Substitutions in a nanobody against a cation efflux protein domain

An arginine projects from a helix of the target, offering a binder both a positive charge and a long stem to lie against. The target is a cation efflux protein cytoplasmic domain-containing protein from Bacillota, and the binder is a 124-residue nanobody.

Target sequence: MDPIITDDEEVNRLKKMTEEIVTNIDQRFTIHDFRIVKGETHTNLIFDVVVPAELDVPATKLIHRIEKAIKAEDPNYYPVITVDKNYVSTCINETI

Starting nanobody: QVQLVESGGGLVQPGGSLRLSCAASGFTFFNTTLAWFRQAPGKEREGVSWLDVFIGLKTYVDSVKDRFTISRHNANNTVYLQMNMLKPEDTAIYYCAAGHHGFNPGRTKPPAYWGQGTQVTVSS

Co-folded model of the target and the binder:
Amino acid sequence: MDPIITDDEEVNRLKKMTEEIVTNIDQRFTIHDFRIVKGETHTNLIFDVVVPAELDVPATKLIHRIEKAIKAEDPNYYPVITVDKNYVSTCINETI
Amino acid sequence: QVQLVESGGGLVQPGGSLRLSCAASGFTFFNTTLAWFRQAPGKEREGVSWLDVFIGLKTYVDSVKDRFTISRHNANNTVYLQMNMLKPEDTAIYYCAAGHHGFNPGRTKPPAYWGQGTQVTVSS
């Protein structure tokens, strides 16, 4: 039997923490499909980061930067990150 | 200790160009954002452009987009601000600054470290 994600409050708290970390790097970044998998000694934080395609962000470097920021919050957090590109940024974020 | 030293300011006519430099030392560049701020007489200091050093992500406020370019020289720890098509309203003291996050106006705390500033004056 797989571990069950048993506390929606904990997931939401960790999602908000992760959103703050990512948007603190750049306000145009968002996260999607956030979930956790809790082990006995560590917690995996699994999510996608969506970046505007026009920003030419190096995915490996962005992943590493977010990983270090999450580890600084708690070394028992193990992020698993996928970077996706958003090609429709003009329709989503043209506010000042 | 973190040190930021600006240079390249001066007097230029409208439509002219200047290149500001900021020599940065005394911190790790892994999680550092380097920024240019400016303060016009009688006005509050405002962000102009910033660069995430590790990722290479560059950000500009709308009033300087397409006229200013932030860059960093790989061989030394120098950040540049190329300012083209200068206007009288660009007249200000320009400051190099550093911190650990982007500098979105009205949303984030100001940078932790500041240079001494360099004067830019755009006048006929």

Residues are numbered sequentially along each chain, not by an antibody scheme. Every structure and outcome here is a computed prediction, and none is a laboratory measurement.

The arginine is target Arg65, which starts in a salt bridge with binder Asp52. The binder's CDR1 and CDR2 loops lie along that helix, while CDR3 reaches toward target Asn24 and Gln27. Each variant is made from, and compared with, the best design so far, called the template.

1. Phenylalanine 54 to isoleucine, isoleucine 55 to leucine and glycine 106 to tyrosine come together. In CDR2, Phe54 rests on target Lys61 and His64, and Ile55 on target Leu62 and Arg65; Gly106 in CDR3 has no lasting contact. The variant is predicted to be affinity-lowering, and the template stays. It cannot be placed reliably on the target, so the contacts cannot identify a cause.

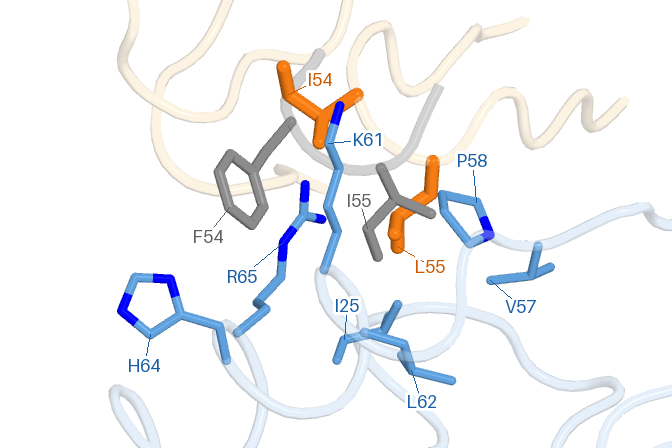
Isoleucine 55 to leucine and phenylalanine 54 to isoleucine near target Lys61, Leu62, His64 and Arg65, with old side chains gray, new ones orange and target residues blue. Dashes in these pictures mark polar contacts in a single prediction; some don't hold up in repeat predictions, and the text doesn't count them.

2. Isoleucine 55 to leucine is now combined with histidine 100 to valine and lysine 109 to arginine, both in CDR3. Ile55 touches target Leu62 and Arg65, the His100 backbone hydrogen-bonds to that arginine, and Lys109 has no regular partner. Relative to the template, predicted binding improves, and all three are carried forward. Leu55 adds target Lys61 to its contacts, Arg109 forms a salt bridge with target Glu73, and Val100 lets go of the target. Elsewhere, the binder's Phe54 backbone bonds to target Lys61, and its His101 meets target Ala72. Broader packing and the new charge pair may both help.

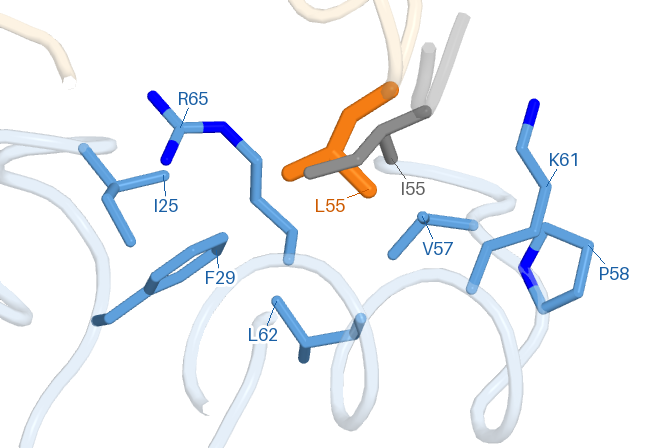
Isoleucine 55 to leucine near target Lys61, Leu62 and Arg65.

3. This variant takes asparagine 31 to alanine, leucine 55 to isoleucine and arginine 109 to asparagine. Asn31 in CDR1 grazes target Arg65 and Lys68, Leu55 lies against target Lys61, Leu62 and Arg65, and Arg109 pairs with target Glu73. The model suggests that affinity ends up far lower, and the template is kept. No dependable pose emerges. Losing the charge at 109 and the leucine's fit are both plausible causes.

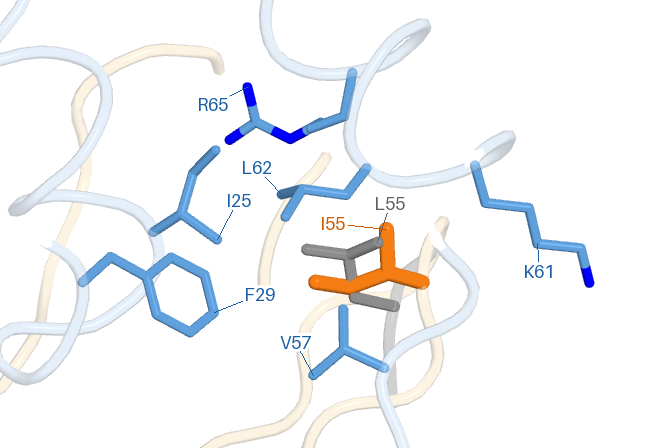
Leucine 55 to isoleucine near target Lys61, Leu62 and Arg65.

4. Threonine 33 to glycine alters a CDR1 residue that only brushes target Arg65. In this binder, the substitution sharply reduces predicted binding and is discarded. The binder's position becomes uncertain, which so light a contact does not explain. Threonine may support the loop's shape, whereas glycine leaves the backbone freer to move.

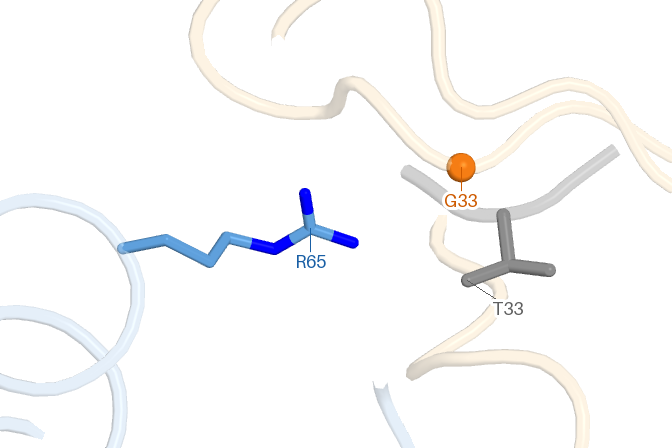
Threonine 33 to glycine beside target Arg65.

5. Leucine 57 to isoleucine accompanies glycine 106 to tyrosine. Binder Leu57 in CDR2 covers target Asp26, Phe29, Leu55 and Val57, while Gly106 holds no contact. With these in place, predicted binding falls, and neither is kept. Ile57 reaches only target Phe29 and Val57, and Tyr106 finds no partner. The binder also loses its Phe54 backbone bond, His101 packing and Arg109 salt bridge. Isoleucine branches closer to the backbone and may cover this patch less well, though the tyrosine could also be responsible.

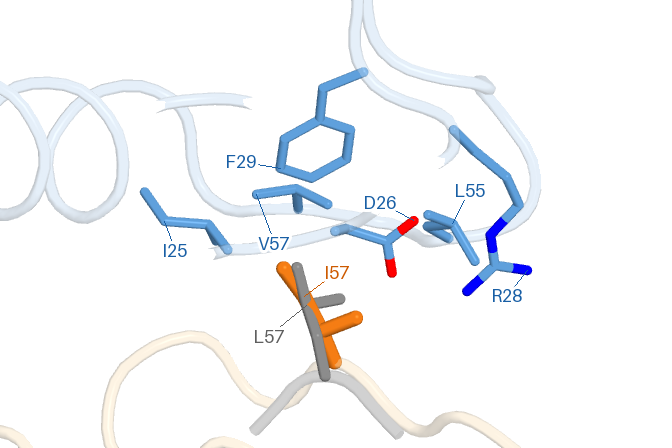
Leucine 57 to isoleucine near target Asp26, Phe29, Leu55 and Val57.

6. Aspartate 52 to glycine is paired with glycine 106 to tyrosine. Asp52 in CDR2 holds the salt bridge to target Arg65, and Gly106 sits free. The variant is predicted to be strongly affinity-lowering, so the template stands. No convincing complex forms. Removing the arginine's acidic partner is a likely reason, but the tyrosine's share is unknown.

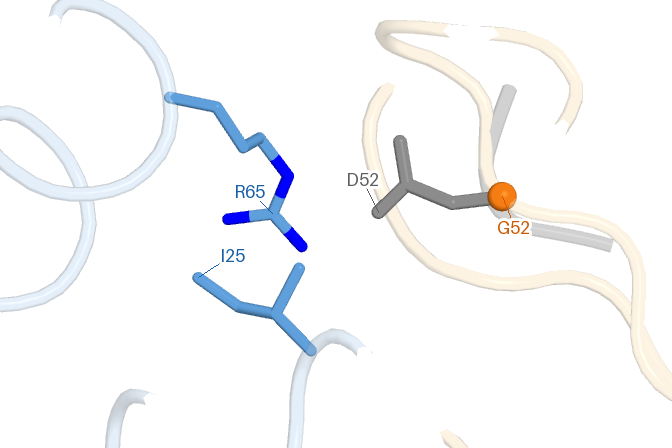
Aspartate 52 to glycine near target Ile25 and Arg65, with the variant overlaid on the template's pose.

7. Asparagine 104 to histidine and glycine 106 to alanine both lie in CDR3. Asn104 leans on target Asn24, and Gly106 makes no consistent contact. Against the template, computed binding deteriorates, and both are dropped. His104 touches and hydrogen-bonds to target Gln27, Ala106 skims the same residue, and binder His101 leaves target Ala72. The loop may be trading a better arrangement for its new hydrogen bond.

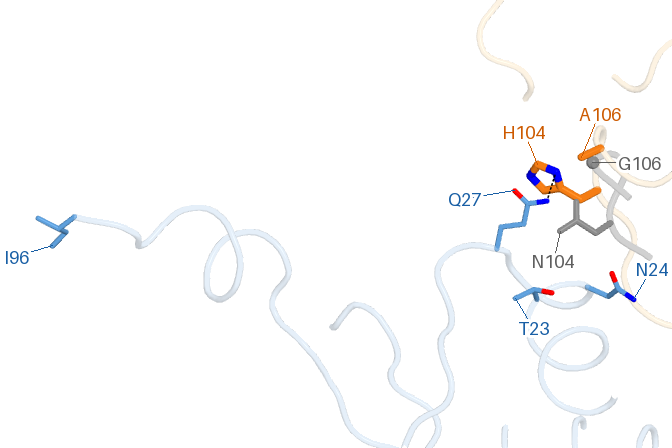
Asparagine 104 to histidine and glycine 106 to alanine near target Asn24 and Gln27.

8. Phenylalanine 54 to asparagine replaces a ring that lies across target Lys61, His64 and Arg65, at a position whose backbone also bonds to that lysine. The model suggests that this leaves affinity lower than before, and Phe54 stays. Asn54 makes only glancing contact with target Lys61 and Arg65, and the binder's links to target Ala72 and Glu73 disappear. A small polar amide probably cannot replace a broad ring against these long side chains.

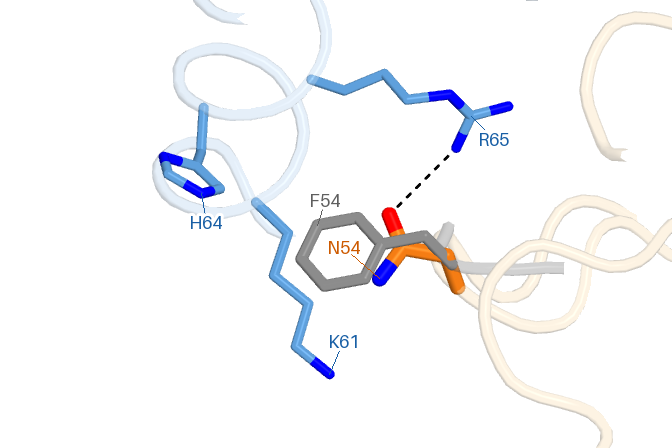
Phenylalanine 54 to asparagine near target Lys61, His64 and Arg65.

9. Phenylalanine 103 to tyrosine adds a hydroxyl to a CDR3 ring that scarcely meets target Asn24. Here the substitution greatly reduces predicted binding, and it is set aside. The model finds no trustworthy placement, and the old contact does not explain why so small a change costs so much.

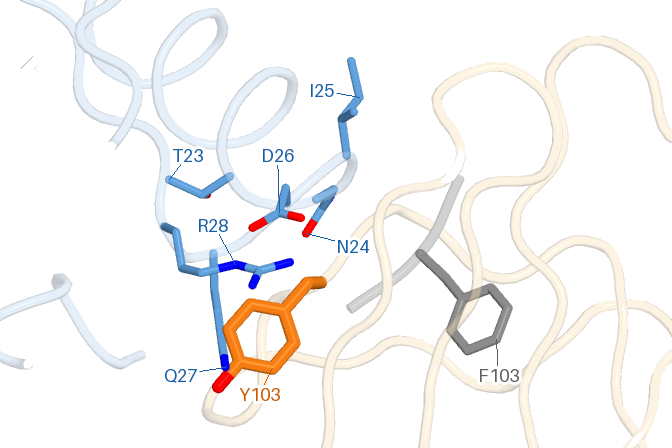
Phenylalanine 103 to tyrosine near target Asn24 and Gln27, with the variant overlaid on the template's pose.

10. Phenylalanine 103 to proline comes with arginine 109 to tyrosine. Phe103 grazes target Asn24, and Arg109 forms the salt bridge to target Glu73. With this pair in place, predicted binding falls steeply, leaving the template unchanged. The pose is unresolved. Proline restricts the backbone and tyrosine lacks the positive charge, so either could be at fault.

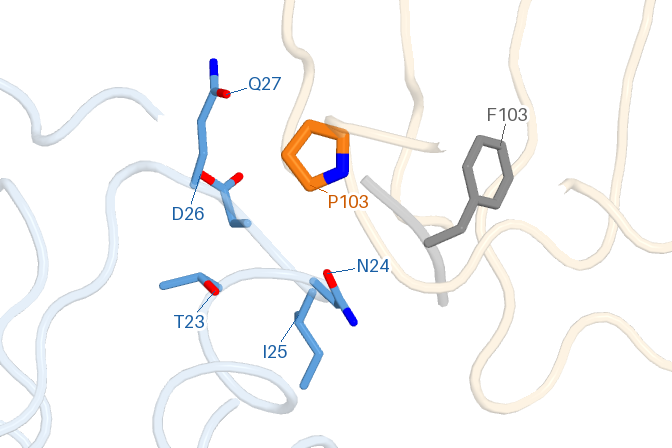
Phenylalanine 103 to proline near target Asn24 and Gln27, with the variant overlaid on the template's pose.

11. Histidine 101 to asparagine joins phenylalanine 103 to arginine. His101 rests on target Ala72, and Phe103 lightly touches target Asn24. The variant is predicted to be affinity-enhancing and becomes the template. The pose shifts, with Asn101 still on target Ala72. Arg103 lies along target Glu20, Ile21 and Asn24 and forms salt bridges with target Glu20 and Glu73. The binder's Asp52 now also packs against target Arg65, and its Gly102 and Asn104 backbones bond to target Arg65 and Asn24, respectively. A long, positive side chain seems well suited to this acidic patch, although Asn101 may contribute.

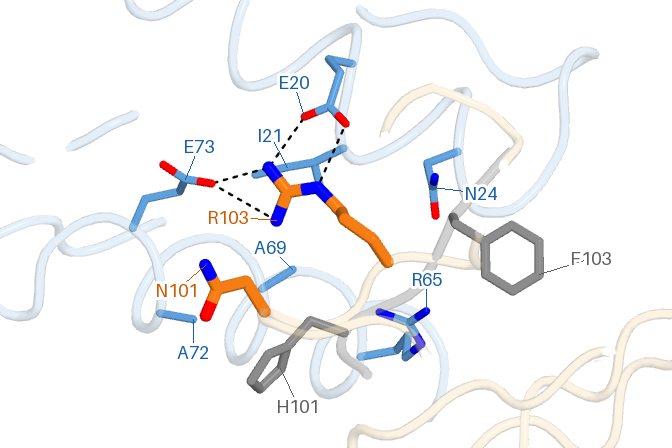
Phenylalanine 103 to arginine and histidine 101 to asparagine near target Glu20, Ile21, Asn24, Ala72 and Glu73.

12. Phenylalanine 54 to isoleucine is combined with threonine 108 to glutamate. Phe54 spans target Lys61, His64 and Arg65, while Thr108 in CDR3 touches and hydrogen-bonds to target Glu20 and Asn24. Relative to the template, predicted binding deteriorates badly, and neither is retained. No reliable pose remains. Glu108 would put a negative charge beside target Glu20, and Ile54 gives up the ring; both could hurt.

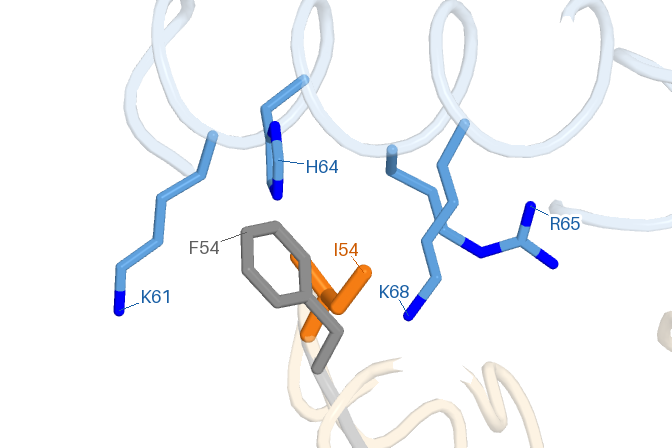
Phenylalanine 54 to isoleucine near target Lys61, His64 and Arg65.

13. Leucine 55 to methionine comes with arginine 103 to glycine. Leu55 sits against target Lys61, Leu62 and Arg65, and Arg103 bridges target Glu20 and Glu73. The model suggests that affinity is left much lower, and the template holds. The binder has no well-defined placement. Glycine removes the arginine's charge and packing, which may be explanation enough, so methionine cannot be judged separately.

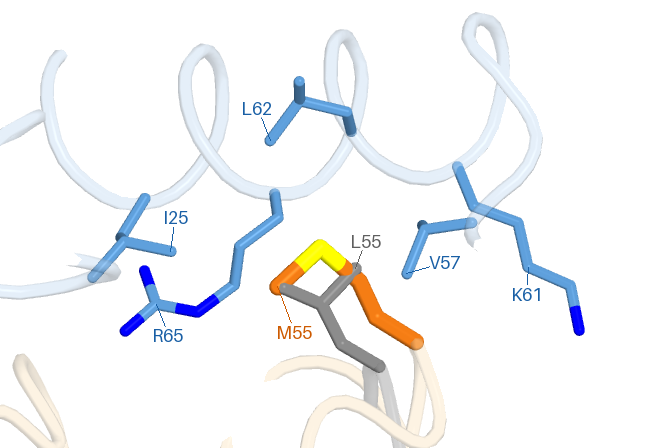
Leucine 55 to methionine near target Lys61, Leu62 and Arg65.

14. Asparagine 31 to glutamate and threonine 32 to serine are neighbors in CDR1. Asn31 now rests against target Lys68, and Thr32 has no stable contact. In this binder, the pair boosts predicted binding, and both enter the template. Glu31 forms a salt bridge with target Lys68, while Ser32 stays off the target. Charge pairing is the likelier explanation, though the serine could influence the loop.

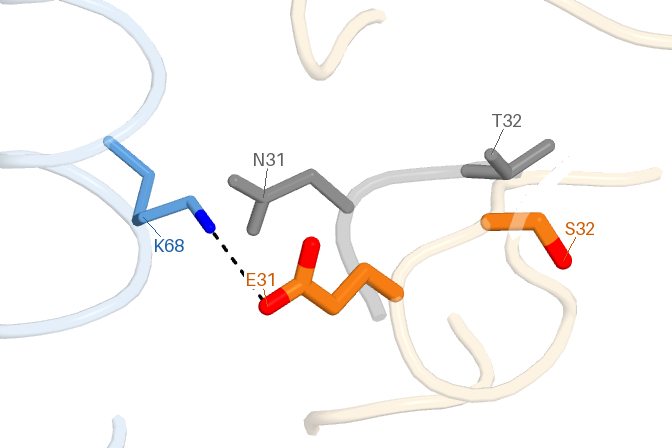
Asparagine 31 to glutamate and threonine 32 to serine near target Lys68.

15. Aspartate 52 to alanine is paired with glycine 102 to isoleucine. Both old residues engage target Arg65, Asp52 by packing and a salt bridge, and Gly102 through its backbone. With these in place, predicted binding drops sharply, and both are rejected. The model cannot settle on a pose. Alanine removes the charge, and isoleucine may crowd a close backbone approach.

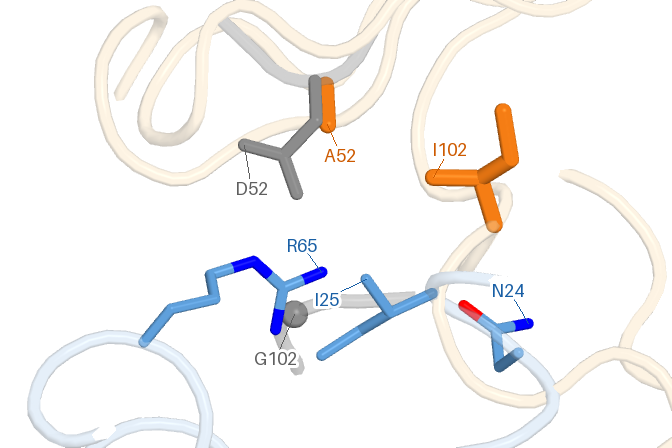
Glycine 102 to isoleucine and aspartate 52 to alanine near target Asn24, Ile25 and Arg65, with the variant overlaid on the template's pose.

16. Phenylalanine 54 to leucine accompanies asparagine 104 to methionine. Phe54 covers target Lys61, His64 and Arg65, and Asn104 hydrogen-bonds to target Asn24 through both backbone and side chain. The variant is predicted to be affinity-lowering and is not adopted. Leu54 loses target His64 and the backbone bond to target Lys61. Met104 touches target Asn24 and keeps the backbone bond, but not the side-chain one. Binder Arg103 also leaves target Ile21. These losses apparently outweigh new contacts from binder Glu31 and Leu57.

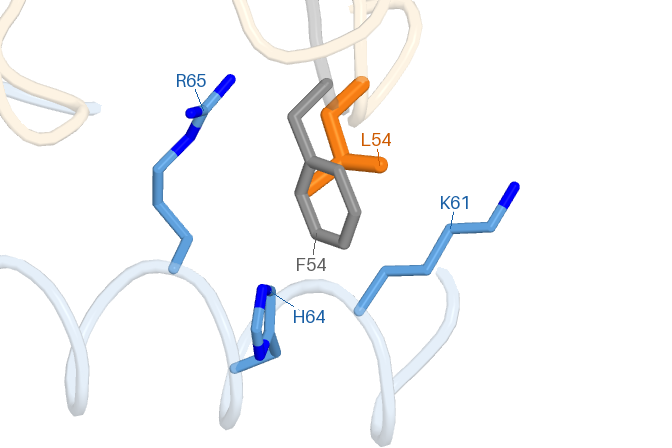
Phenylalanine 54 to leucine near target Lys61, His64 and Arg65.

17. Alanine 112 to asparagine changes a residue late in CDR3 that has no persistent target contact. Compared with the template, predicted binding improves, and Asn112 is carried forward. It makes no steady contact either, but other contacts rearrange. Binder Arg103 bonds to the backbone of target Ala72, Asn104 meets target Arg65, and the Gly106 backbone bonds to target Asn24. Meanwhile, binder Phe54 and Gly102 release target Arg65, and Asn101 leaves target Ala72. The effect is presumably indirect, through the loop's shape.

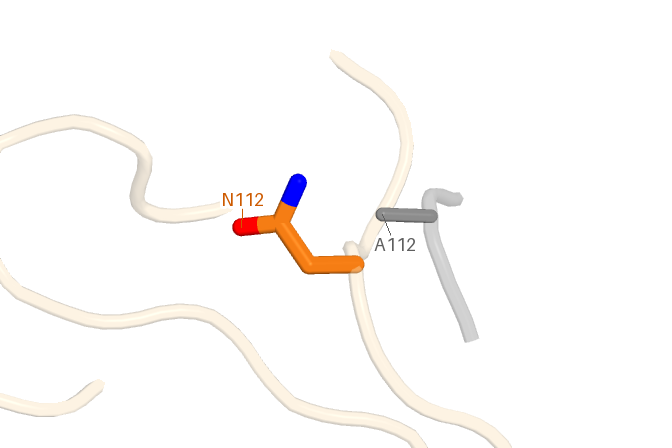
Alanine 112 to asparagine, with no target residue close enough to be drawn.

18. Threonine 33 to isoleucine, phenylalanine 54 to isoleucine and glycine 106 to tyrosine come together. Thr33 brushes target Arg65, Phe54 rests on target Lys61 and His64, and the Gly106 backbone bonds to target Asn24. The model suggests that affinity ends far below the template's, and none is kept. No credible pose appears. Losing the ring or crowding CDR3 could each matter, as could the change in CDR1.

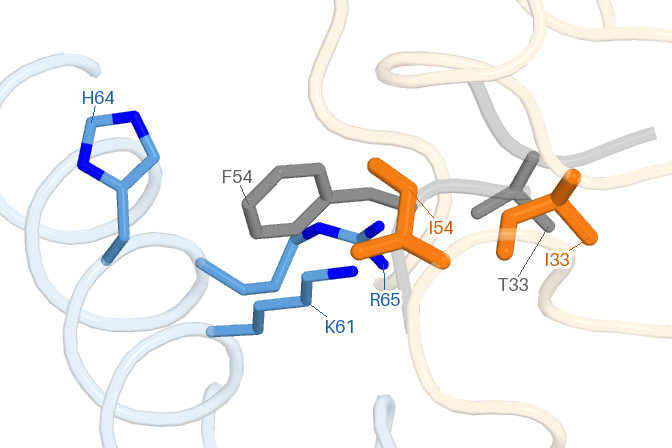
Phenylalanine 54 to isoleucine and threonine 33 to isoleucine near target Lys61, His64 and Arg65.

The best design is variant 17, whose interface is confidently modelled and whose predicted binding is far better than the starting nanobody's. It carries the substitutions Glu31, Ser32, Leu55, Val100, Asn101, Arg103, Arg109 and Asn112.

Final nanobody: QVQLVESGGGLVQPGGSLRLSCAASGFTFFESTLAWFRQAPGKEREGVSWLDVFLGLKTYVDSVKDRFTISRHNANNTVYLQMNMLKPEDTAIYYCAAGVNGRNPGRTRPPNYWGQGTQVTVSS

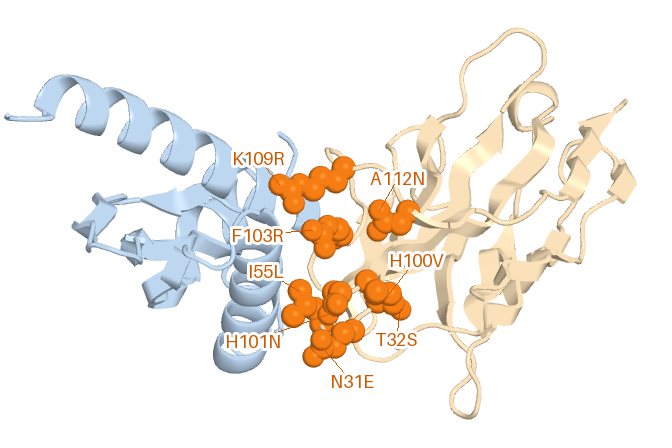
The whole final complex, with the target pale blue, the binder pale orange and side chains that differ from the start as orange spheres.

Against the target's basic helix, the predictions favor acidic side chains flanking nonpolar ones. Binder Asp52 pairs with target Arg65, and Glu31 pairs with target Lys68 while hydrogen-bonding to target His64. A phenylalanine ring at binder position 54 covers target Lys61 and His64, and leucine at 55 fits against target Val57, Lys61, Leu62 and Arg65.

Around target Glu20 and Glu73, they favor arginines in CDR3. In the final model, binder Arg109 holds the salt bridges to both glutamates, while Arg103 lies on target Ala72 and bonds to its backbone. Target Asn24 gathers hydrogen bonds from the backbones of binder Asn104, Gly106, Arg107, Thr108 and Arg109. The binder's Thr108 also bonds to the backbone of target Glu20, and its Arg107 to target Gln27.

The predictions argue against asparagine at binder position 54, glycine at 33 and tyrosine at 103, each tried alone. More tentatively, because these come in combinations, they disfavor aliphatic side chains at 54, removing the charges at 52, 103 or 109, an acid at 108, and enlarging the glycines at 102 and 106. They also favor attention to residues with little or no target contact, such as Thr33 and Asn112, which may hold the loops in shape.